An arginine on one of the target's helices stands out in this binding site, its long, charged side chain set among leucines, isoleucines and phenylalanines. The target is a helix-turn-helix protein from Anaerovibrio, possibly just one domain of it.

Target sequence: MTIGERLKTFRKSIKKTQAEFGSLLGTSRDTITNYEIGRVEPTDTFIQLLVTKFSVSEKWLRTGEGEMYEETETTLFNSFAKQYDLSEAEQRAARYLLNLTSEERQQILHHIVRLAEAITSTDPKVNLSKIDKELAAYKEELLAAEKGLSASEATEEKDA

The binder is an 81-residue miniprotein that meets the target with two helices.

Starting sequence: SRDEIMRAALQFLLRVIELVRALIAAIAVEAELKAASAAGGGEGLMKARENKEELIKMQKQIKQKIKEARQANKDVEEAEQ

Folding the sequences together gives this model.
Amino acid sequence: MTIGERLKTFRKSIKKTQAEFGSLLGTSRDTITNYEIGRVEPTDTFIQLLVTKFSVSEKWLRTGEGEMYEETETTLFNSFAKQYDLSEAEQRAARYLLNLTSEERQQILHHIVRLAEAITSTDPKVNLSKIDKELAAYKEELLAAEKGLSASEATEEKDA
Amino acid sequence: SRDEIMRAALQFLLRVIELVRALIAAIAVEAELKAASAAGGGEGLMKARENKEELIKMQKQIKQKIKEARQANKDVEEAEQ
Repeated sequence: MTIGERLKTFRKSIKKTQAEFGSLLGTSRDTITNYEIGRVEPTDTFIQLLVTKFSVSEKWLRTGEGEMYEETETTLFNSFAKQYDLSEAEQRAARYLLNLTSEERQQILHHIVRLAEAITSTDPKVNLSKIDKELAAYKEELLAAEKGLSASEATEEKDA
Repeated sequence: SRDEIMRAALQFLLRVIELVRALIAAIAVEAELKAASAAGGGEGLMKARENKEELIKMQKQIKQKIKEARQANKDVEEAEQ
């Protein structure tokens, strides 16, 4: 594949027309067309802008070797997923969250926080006090049973 | 920069995931507490006490994770400016 064919492959992967792609990179549609068909070689300045703006691998673009995107972003996500033991479902959720606008992110966080507050709203020290009282009553019952058993054993020895 | 935004976004994502994991764990411990209380007896009461103490610790952790998630969201907003 030529550098122009790789450029077209990248453009299509981000779902941009030649005109839209040119606009993002400060050049005309005709310039993008000429690069893609091989009539004009992409300038080093254009290649560096593409690499910087979209994290495309310069090596892949120039030579076809390696992956289309810089491994840094892929490696960061994969390392994050491995480090925190994310399931496949959690990884899909993670990608969804990464694509949110600032407003959408604030709304989701707001509702998660309200759910967390709802789950943690009870006063746990009051409830622990009730459990401790019940445990104390049970321990008294157990002690009384042990005294009865010990007293019964001592009585059997004497009576027998 | 784009790298700064990406790193901030991953930190926000981490805090949200940690918060959701903590919520799921707290729900599970509460279910165990209800089961232990319903079973009764000394063994059930002791297990209920253990589960309640763990839930108290989890509630404190959840409050801290909420603070961290809010801060991480602010960090993303700052990086995007």

Each variant is built from the best design so far, called the reference, and compared with it. All structures and binding effects here are predictions from evaluating computer-modelled interfaces, not measurements.

## Variant 1: position 21

Q: Arg21, on the binder's first helix, forms a salt bridge with target Glu90 and hydrogen bonds to the target backbone at Tyr84 and Asp85. What happens with serine in place of Arg21?

A: The variant ranks far worse, and the starting design remains the reference. No reliable bound arrangement emerges. Serine is short and neutral, so it probably cannot replace arginine's polar links.

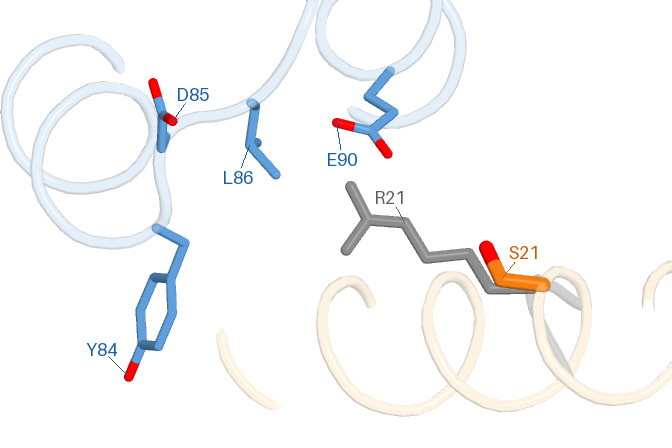
Serine (orange) in place of Arg21 (gray), with target Tyr84, Asp85, Leu86 and Glu90 in blue. In every panel, a dashed line is a polar contact in that particular model; only those that persist from model to model count as bonds in the text.

## Variant 2: position 17

Q: Ile17, a turn earlier, rests against target Phe80 and Leu86. How does phenylalanine in place of Ile17 fare?

A: The modelled interface improves, making this the new reference. Phe17 keeps target Leu86 and trades Phe80 for Ala93 and Ala94, whose small side chains plausibly leave room for a ring. Elsewhere, binder Phe12 gains target Leu109, while the second helix sheds some packing.

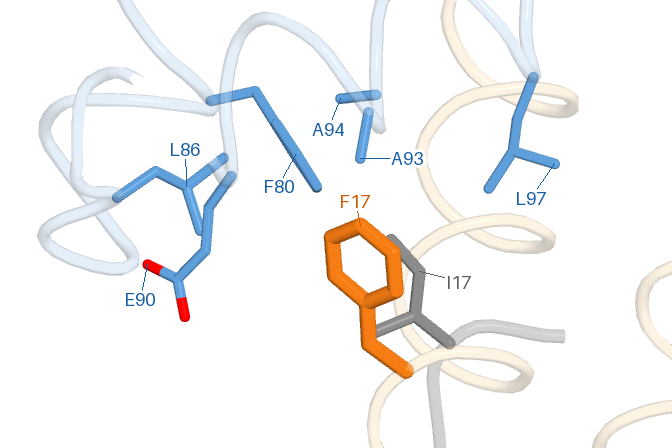
Phenylalanine in place of Ile17, with target Phe80, Leu86, Ala93 and Ala94.

## Variant 3: position 76

Q: Val76, late in the second helix, leans on the target's prominent arginine, Arg105. What does aspartate in place of Val76 do?

A: It is expected to reduce affinity sharply and is dropped. The complex cannot be modelled with confidence. Despite the opposite charges, this spot may need nonpolar packing against arginine's carbon chain, and aspartate is also a poor helix former.

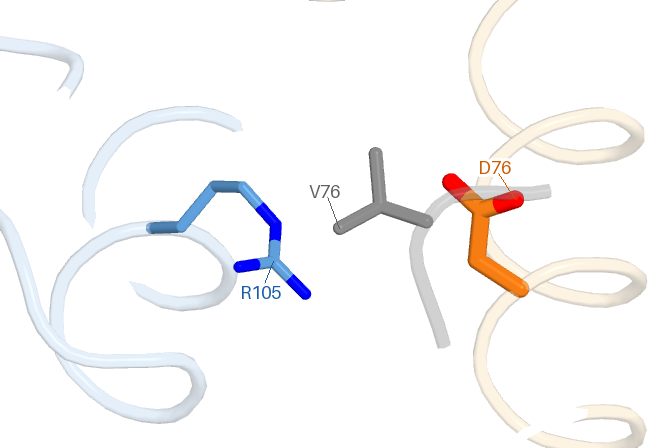
Aspartate in place of Val76, overlaid on the reference pose beside target Arg105.

## Variant 4: position 66

Q: Ile66, on the second helix, touches target Val113 and Ala116. Does valine in place of Ile66 matter?

A: The ranking hardly moves, so Ile66 stays. Valine loses target Ala116 but keeps Val113, which may be enough hydrophobic contact here.

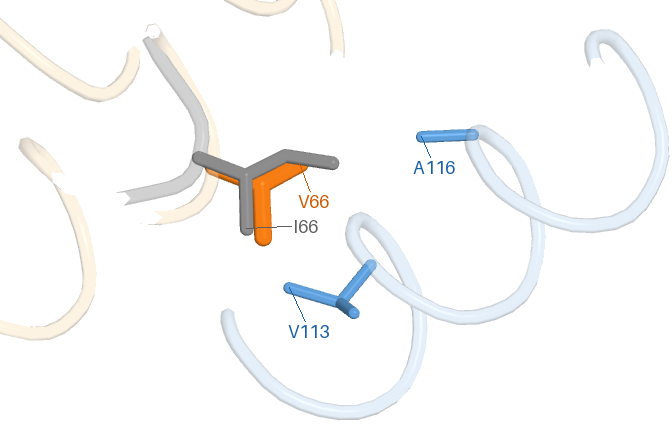
Valine in place of Ile66, with target Val113 and Ala116.

## Variant 5: position 52

Q: Lys52, also on the second helix, lies against target Asn127 and Leu128. What about valine in place of Lys52?

A: The modelled interface deteriorates badly, and the mutation is discarded. The binder's placement is too uncertain to read contacts from. One possibility is that valine, which branches next to the backbone, fits this helical position poorly.

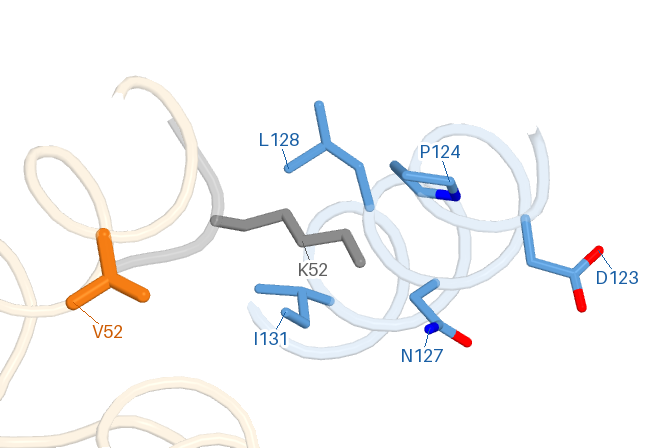
Valine in place of Lys52, overlaid on the reference pose near target Asn127, Leu128 and Ile131.

## Variant 6: positions 7 and 80

Q: Near the binder's ends, Arg7 forms a salt bridge with target Glu71, and Glu80 with target Arg105. What follows from tyrosine in place of Arg7 and serine in place of Glu80?

A: The pair ranks far worse, and neither is kept. No trustworthy pose is found. Removing both charge pairs may be costly, but the blame cannot be assigned to either mutation alone.

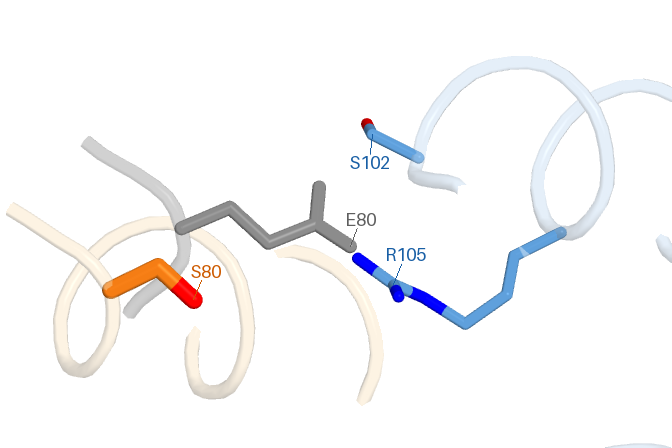
Serine in place of Glu80, with target Ser102 and Arg105.

## Variant 7: position 60

Q: Lys60, on the second helix, has no consistent target partner. How does arginine in place of Lys60 rank?

A: About the same, and the reference stands. Arginine finds no lasting partner either and preserves the charge, which probably explains the tie.

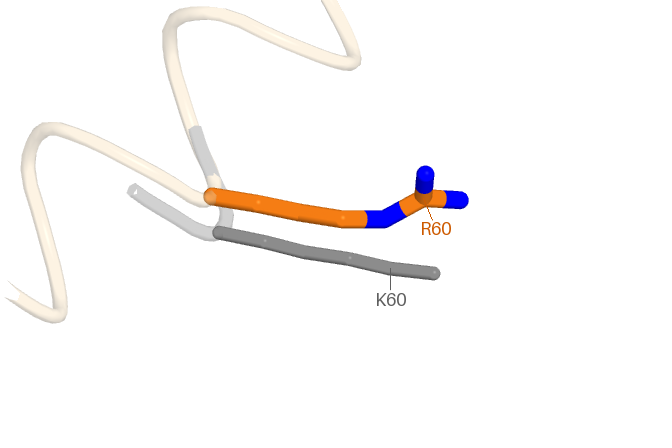
Arginine in place of Lys60, with no target residue near enough to show.

## Variant 8: position 7

Q: Binder Arg7 pairs with target Glu71. What happens with lysine in place of Arg7?

A: Predicted affinity is essentially unchanged, so arginine remains. Lysine gives up the salt bridge and settles against target Leu76, suggesting that this bridge is not essential by itself.

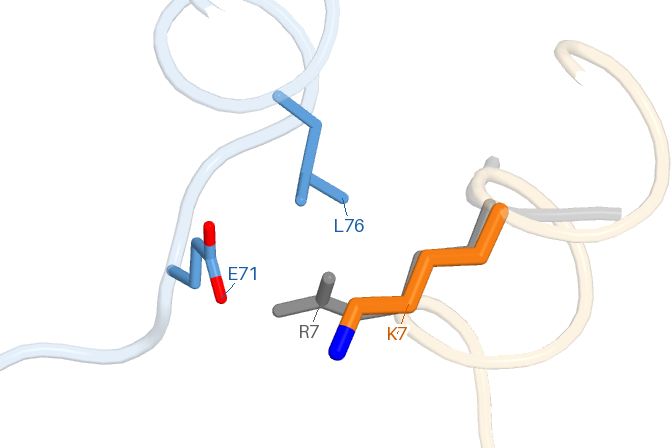
Lysine in place of Arg7, with target Glu71 and Leu76.

## Variant 9: positions 13 and 45

Q: Leu13 on the first helix contacts target Ala94, Leu97 and Leu98, while Leu45 on the second meets target Glu134 and Leu135. What about phenylalanine in place of Leu13 and valine in place of Leu45?

A: The variant ranks level with the reference and is set aside. Phe13 adds target Phe80 and Ala93 but loses Leu98, and Val45 keeps only target Leu135. With some packing lost elsewhere too, gains and losses may cancel.

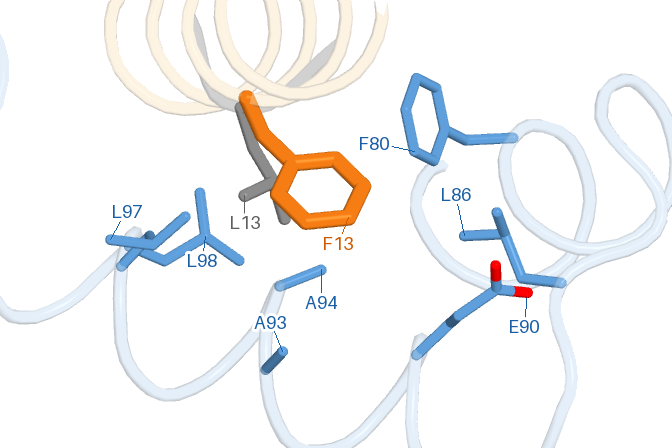
Phenylalanine in place of Leu13, with target Phe80, Ala93, Ala94, Leu97 and Leu98.

## Variant 10: position 9

Q: Ala9, on the first helix, only grazes target Leu98. What does lysine in place of Ala9 do?

A: It is expected to enhance affinity, and Lys9 joins the reference. Lysine packs against target Leu98 without forming a salt bridge, so the benefit likely comes from its long carbon chain reaching a surface that alanine hardly could.

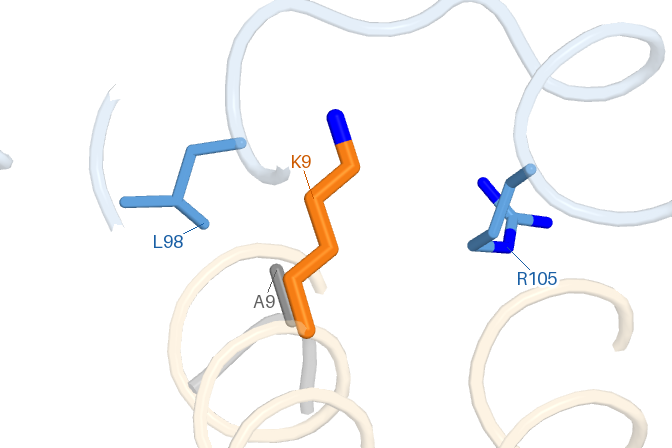
Lysine in place of Ala9, with target Leu98 and Arg105.

## Variant 11: positions 7 and 30

Q: On the first helix, Arg7 now touches target Leu76 as well as Glu71, and Glu30 brushes target Ile119. How do lysine in place of Arg7 and aspartate in place of Glu30 fare?

A: The modelled interface holds steady, and neither is adopted. Lys7 retains arginine's contacts this time, while Asp30 has no regular partner. Both mutations conserve charge and apparently disturb little.

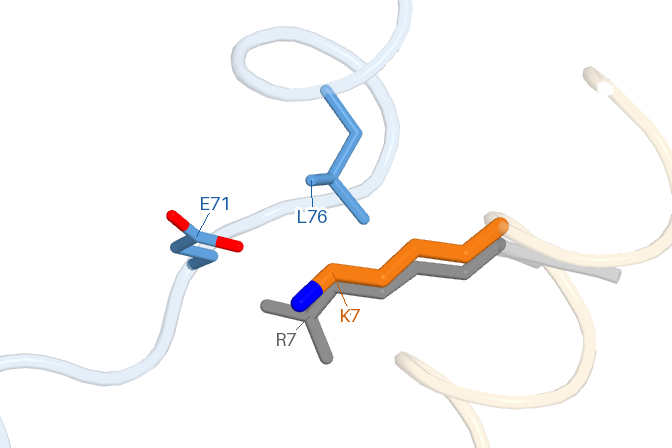
Lysine in place of Arg7, beside target Glu71 and Leu76.

## Variant 12: positions 16 and 69

Q: Val16 on the first helix scarcely reaches target Ile112, and Ala69 on the second skims target Leu109. What comes of phenylalanine in place of both Val16 and Ala69?

A: The ranking is much the same, so the reference holds. Phe16 meets target Leu97, Ile108 and Ile112, and Phe69 meets target Leu109 and Ile112. Other shifts may offset that packing: binder Lys9 nears the like-charged target Arg105, binder Arg7 loses its salt bridge, and binder Phe12 leaves target Leu109.

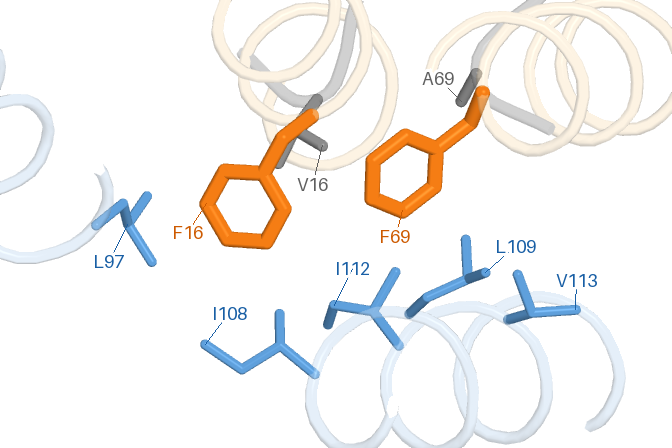
Phenylalanines in place of Val16 and Ala69, with target Leu97, Ile108, Leu109 and Ile112.

## Variant 13: position 70

Q: Arg70, on the second helix, makes glancing contact with target Leu109 and Val113. What about glycine in place of Arg70?

A: Expected affinity barely changes, and Arg70 stays. Glycine still grazes target Leu109. It tends to loosen helices, but the missing side chain seems to have contributed little to this interface.

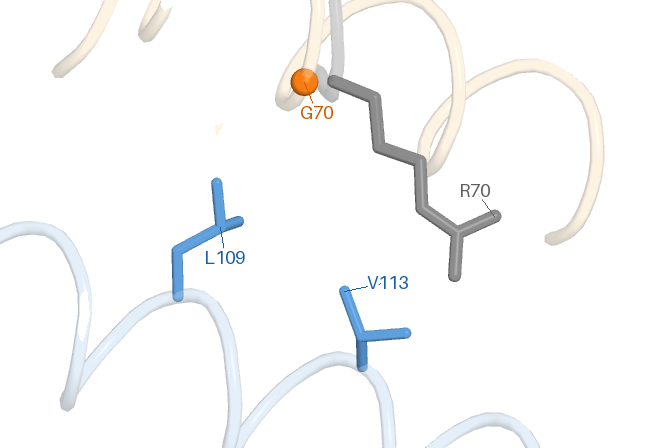
Glycine in place of Arg70, with target Leu109 and Val113.

## Variant 14: positions 26 and 52

Q: Ala26, on the first helix, has no persistent target contact, while binder Lys52 rests on target Leu128. What happens with tyrosine in place of Ala26 and alanine in place of Lys52?

A: The variant ranks better, and both mutations enter the reference. Tyr26 reaches target Ile119 and Thr120, and Ala52 keeps target Leu128. Binder Ala48 gains target Ile131, and binder Leu55 and Ile56 gain target Pro124.

The ring may fill a gap while alanine, unbranched and helix-friendly unlike the earlier valine, lets the second helix settle closer. Neither mutation is tested alone, so the credit cannot be divided.

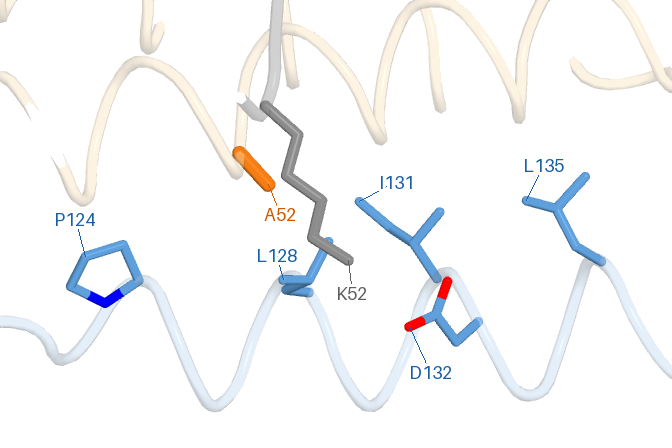
Alanine in place of Lys52, with target Pro124, Leu128 and Ile131.

## Variant 15: position 80

Q: Binder Glu80 makes a salt bridge to target Arg105. Does aspartate in place of Glu80 change things?

A: It ranks about equally, and glutamate is retained. The shorter acid loses the bridge, suggesting that this charge pair at the binder's tip adds little by itself.

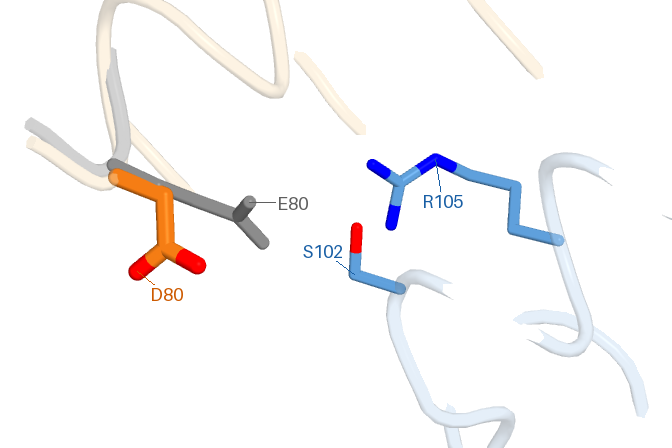
Aspartate in place of Glu80, with target Ser102 and Arg105.

## Variant 16: position 2

Q: Arg2, at the start of the first helix, lies against target Glu70. How does asparagine in place of Arg2 do?

A: The modelled interface is comparable, leaving the reference as it is. Asparagine holds no stable target contact, so this position looks peripheral.

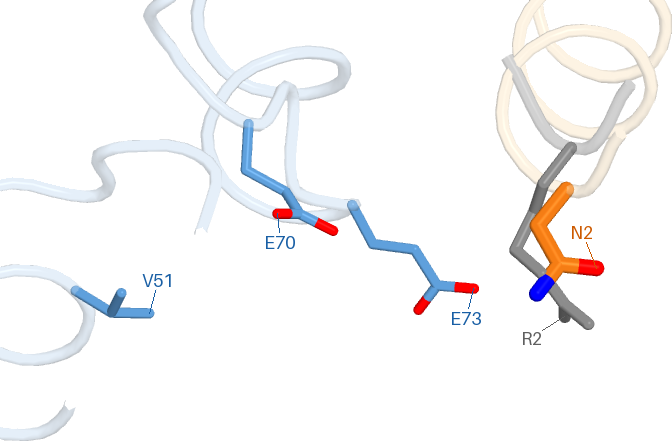
Asparagine in place of Arg2, with target Val51, Glu70 and Glu73.

## Variant 17: position 2 again

Q: Starting from the same contact with target Glu70, what does histidine in place of Arg2 do?

A: Predicted affinity stays about level, and Arg2 remains. Histidine touches target Glu73 instead, which again points to a tolerant position.

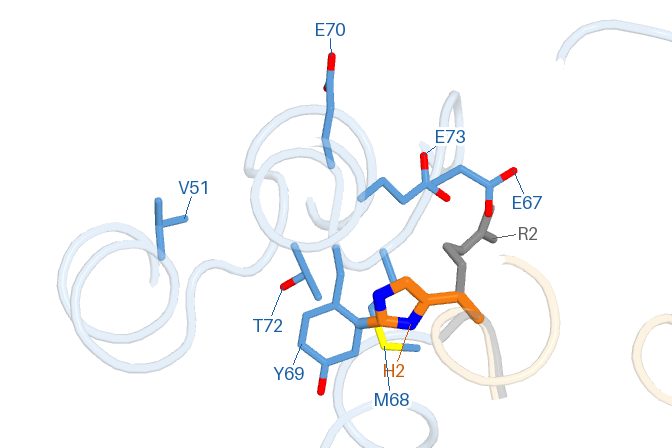
Histidine in place of Arg2, with target Glu70, Thr72 and Glu73.

## Variant 18: positions 3 and 12

Q: On the first helix, Asp3 lightly touches target Thr72 and Leu76, and Phe12 sits against target Arg105 and Leu109. What about leucine in place of Asp3 and tyrosine in place of Phe12?

A: The pair ranks alongside the reference and is not carried forward. Leu3 contacts target Glu71, Thr72 and Glu73. Tyr12 keeps the ring's packing and adds a hydrogen bond to the backbone of target Arg105. The contacts do not explain why these additions bring no gain.

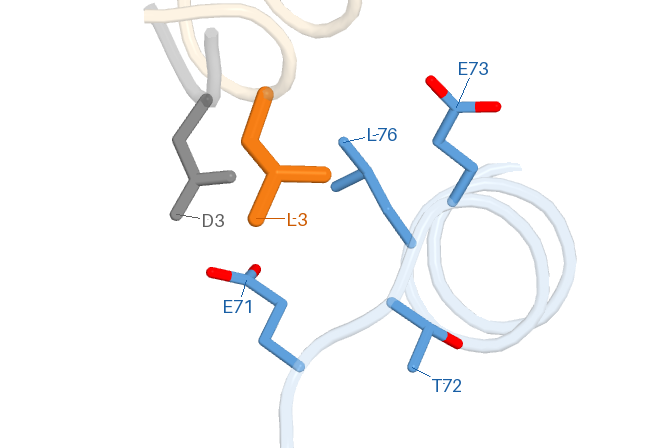
Leucine in place of Asp3, with target Glu71, Thr72, Glu73 and Leu76.

## The overall ranking

Variant 14 is the best design, ranking far better than the start with a confidently predicted interface. It carries lysine in place of Ala9, phenylalanine in place of Ile17, tyrosine in place of Ala26 and alanine in place of Lys52.

Final sequence: SRDEIMRAKLQFLLRVFELVRALIAYIAVEAELKAASAAGGGEGLMKARENAEELIKMQKQIKQKIKEARQANKDVEEAEQ

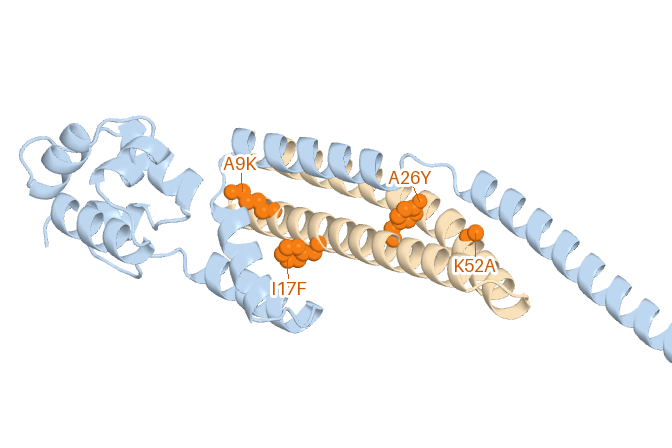
The final complex, with the target in pale blue, the binder in pale orange and side chains that differ from the start as orange spheres.

## What this target wants

The predictions favor a long, mostly hydrophobic contact surface. On the binder's first helix, Met6, Leu10, Leu13 and Leu14 cover the target patch around Leu76, Phe80 and Leu98. Beside them, the models prefer an aromatic ring at 17, over target Ala93 and Ala94, and a long side chain at 9. Binder Leu23, Tyr26 and Ile27 gather around target Ile119, while the second helix follows the target from Leu135 back to Arg105. A large aromatic at 26 and alanine at 52 are favored as a pair.

The predictions also favor keeping arginine at binder position 21, opposite target Glu90, and nonpolar packing against target Arg105, supplied by binder Val76 and a ring at 12. Binder positions 2, 60 and 70 tolerate the mutations tried, as do 7, 66 and 80 when the change is conservative.

The changes to avoid, by these predictions, are serine at 21, aspartate at 76, valine at 52, and tyrosine at 7 combined with serine at 80. Extra bulk alone does not reliably help: a larger side chain seems most useful where it reaches open hydrophobic surface on the target.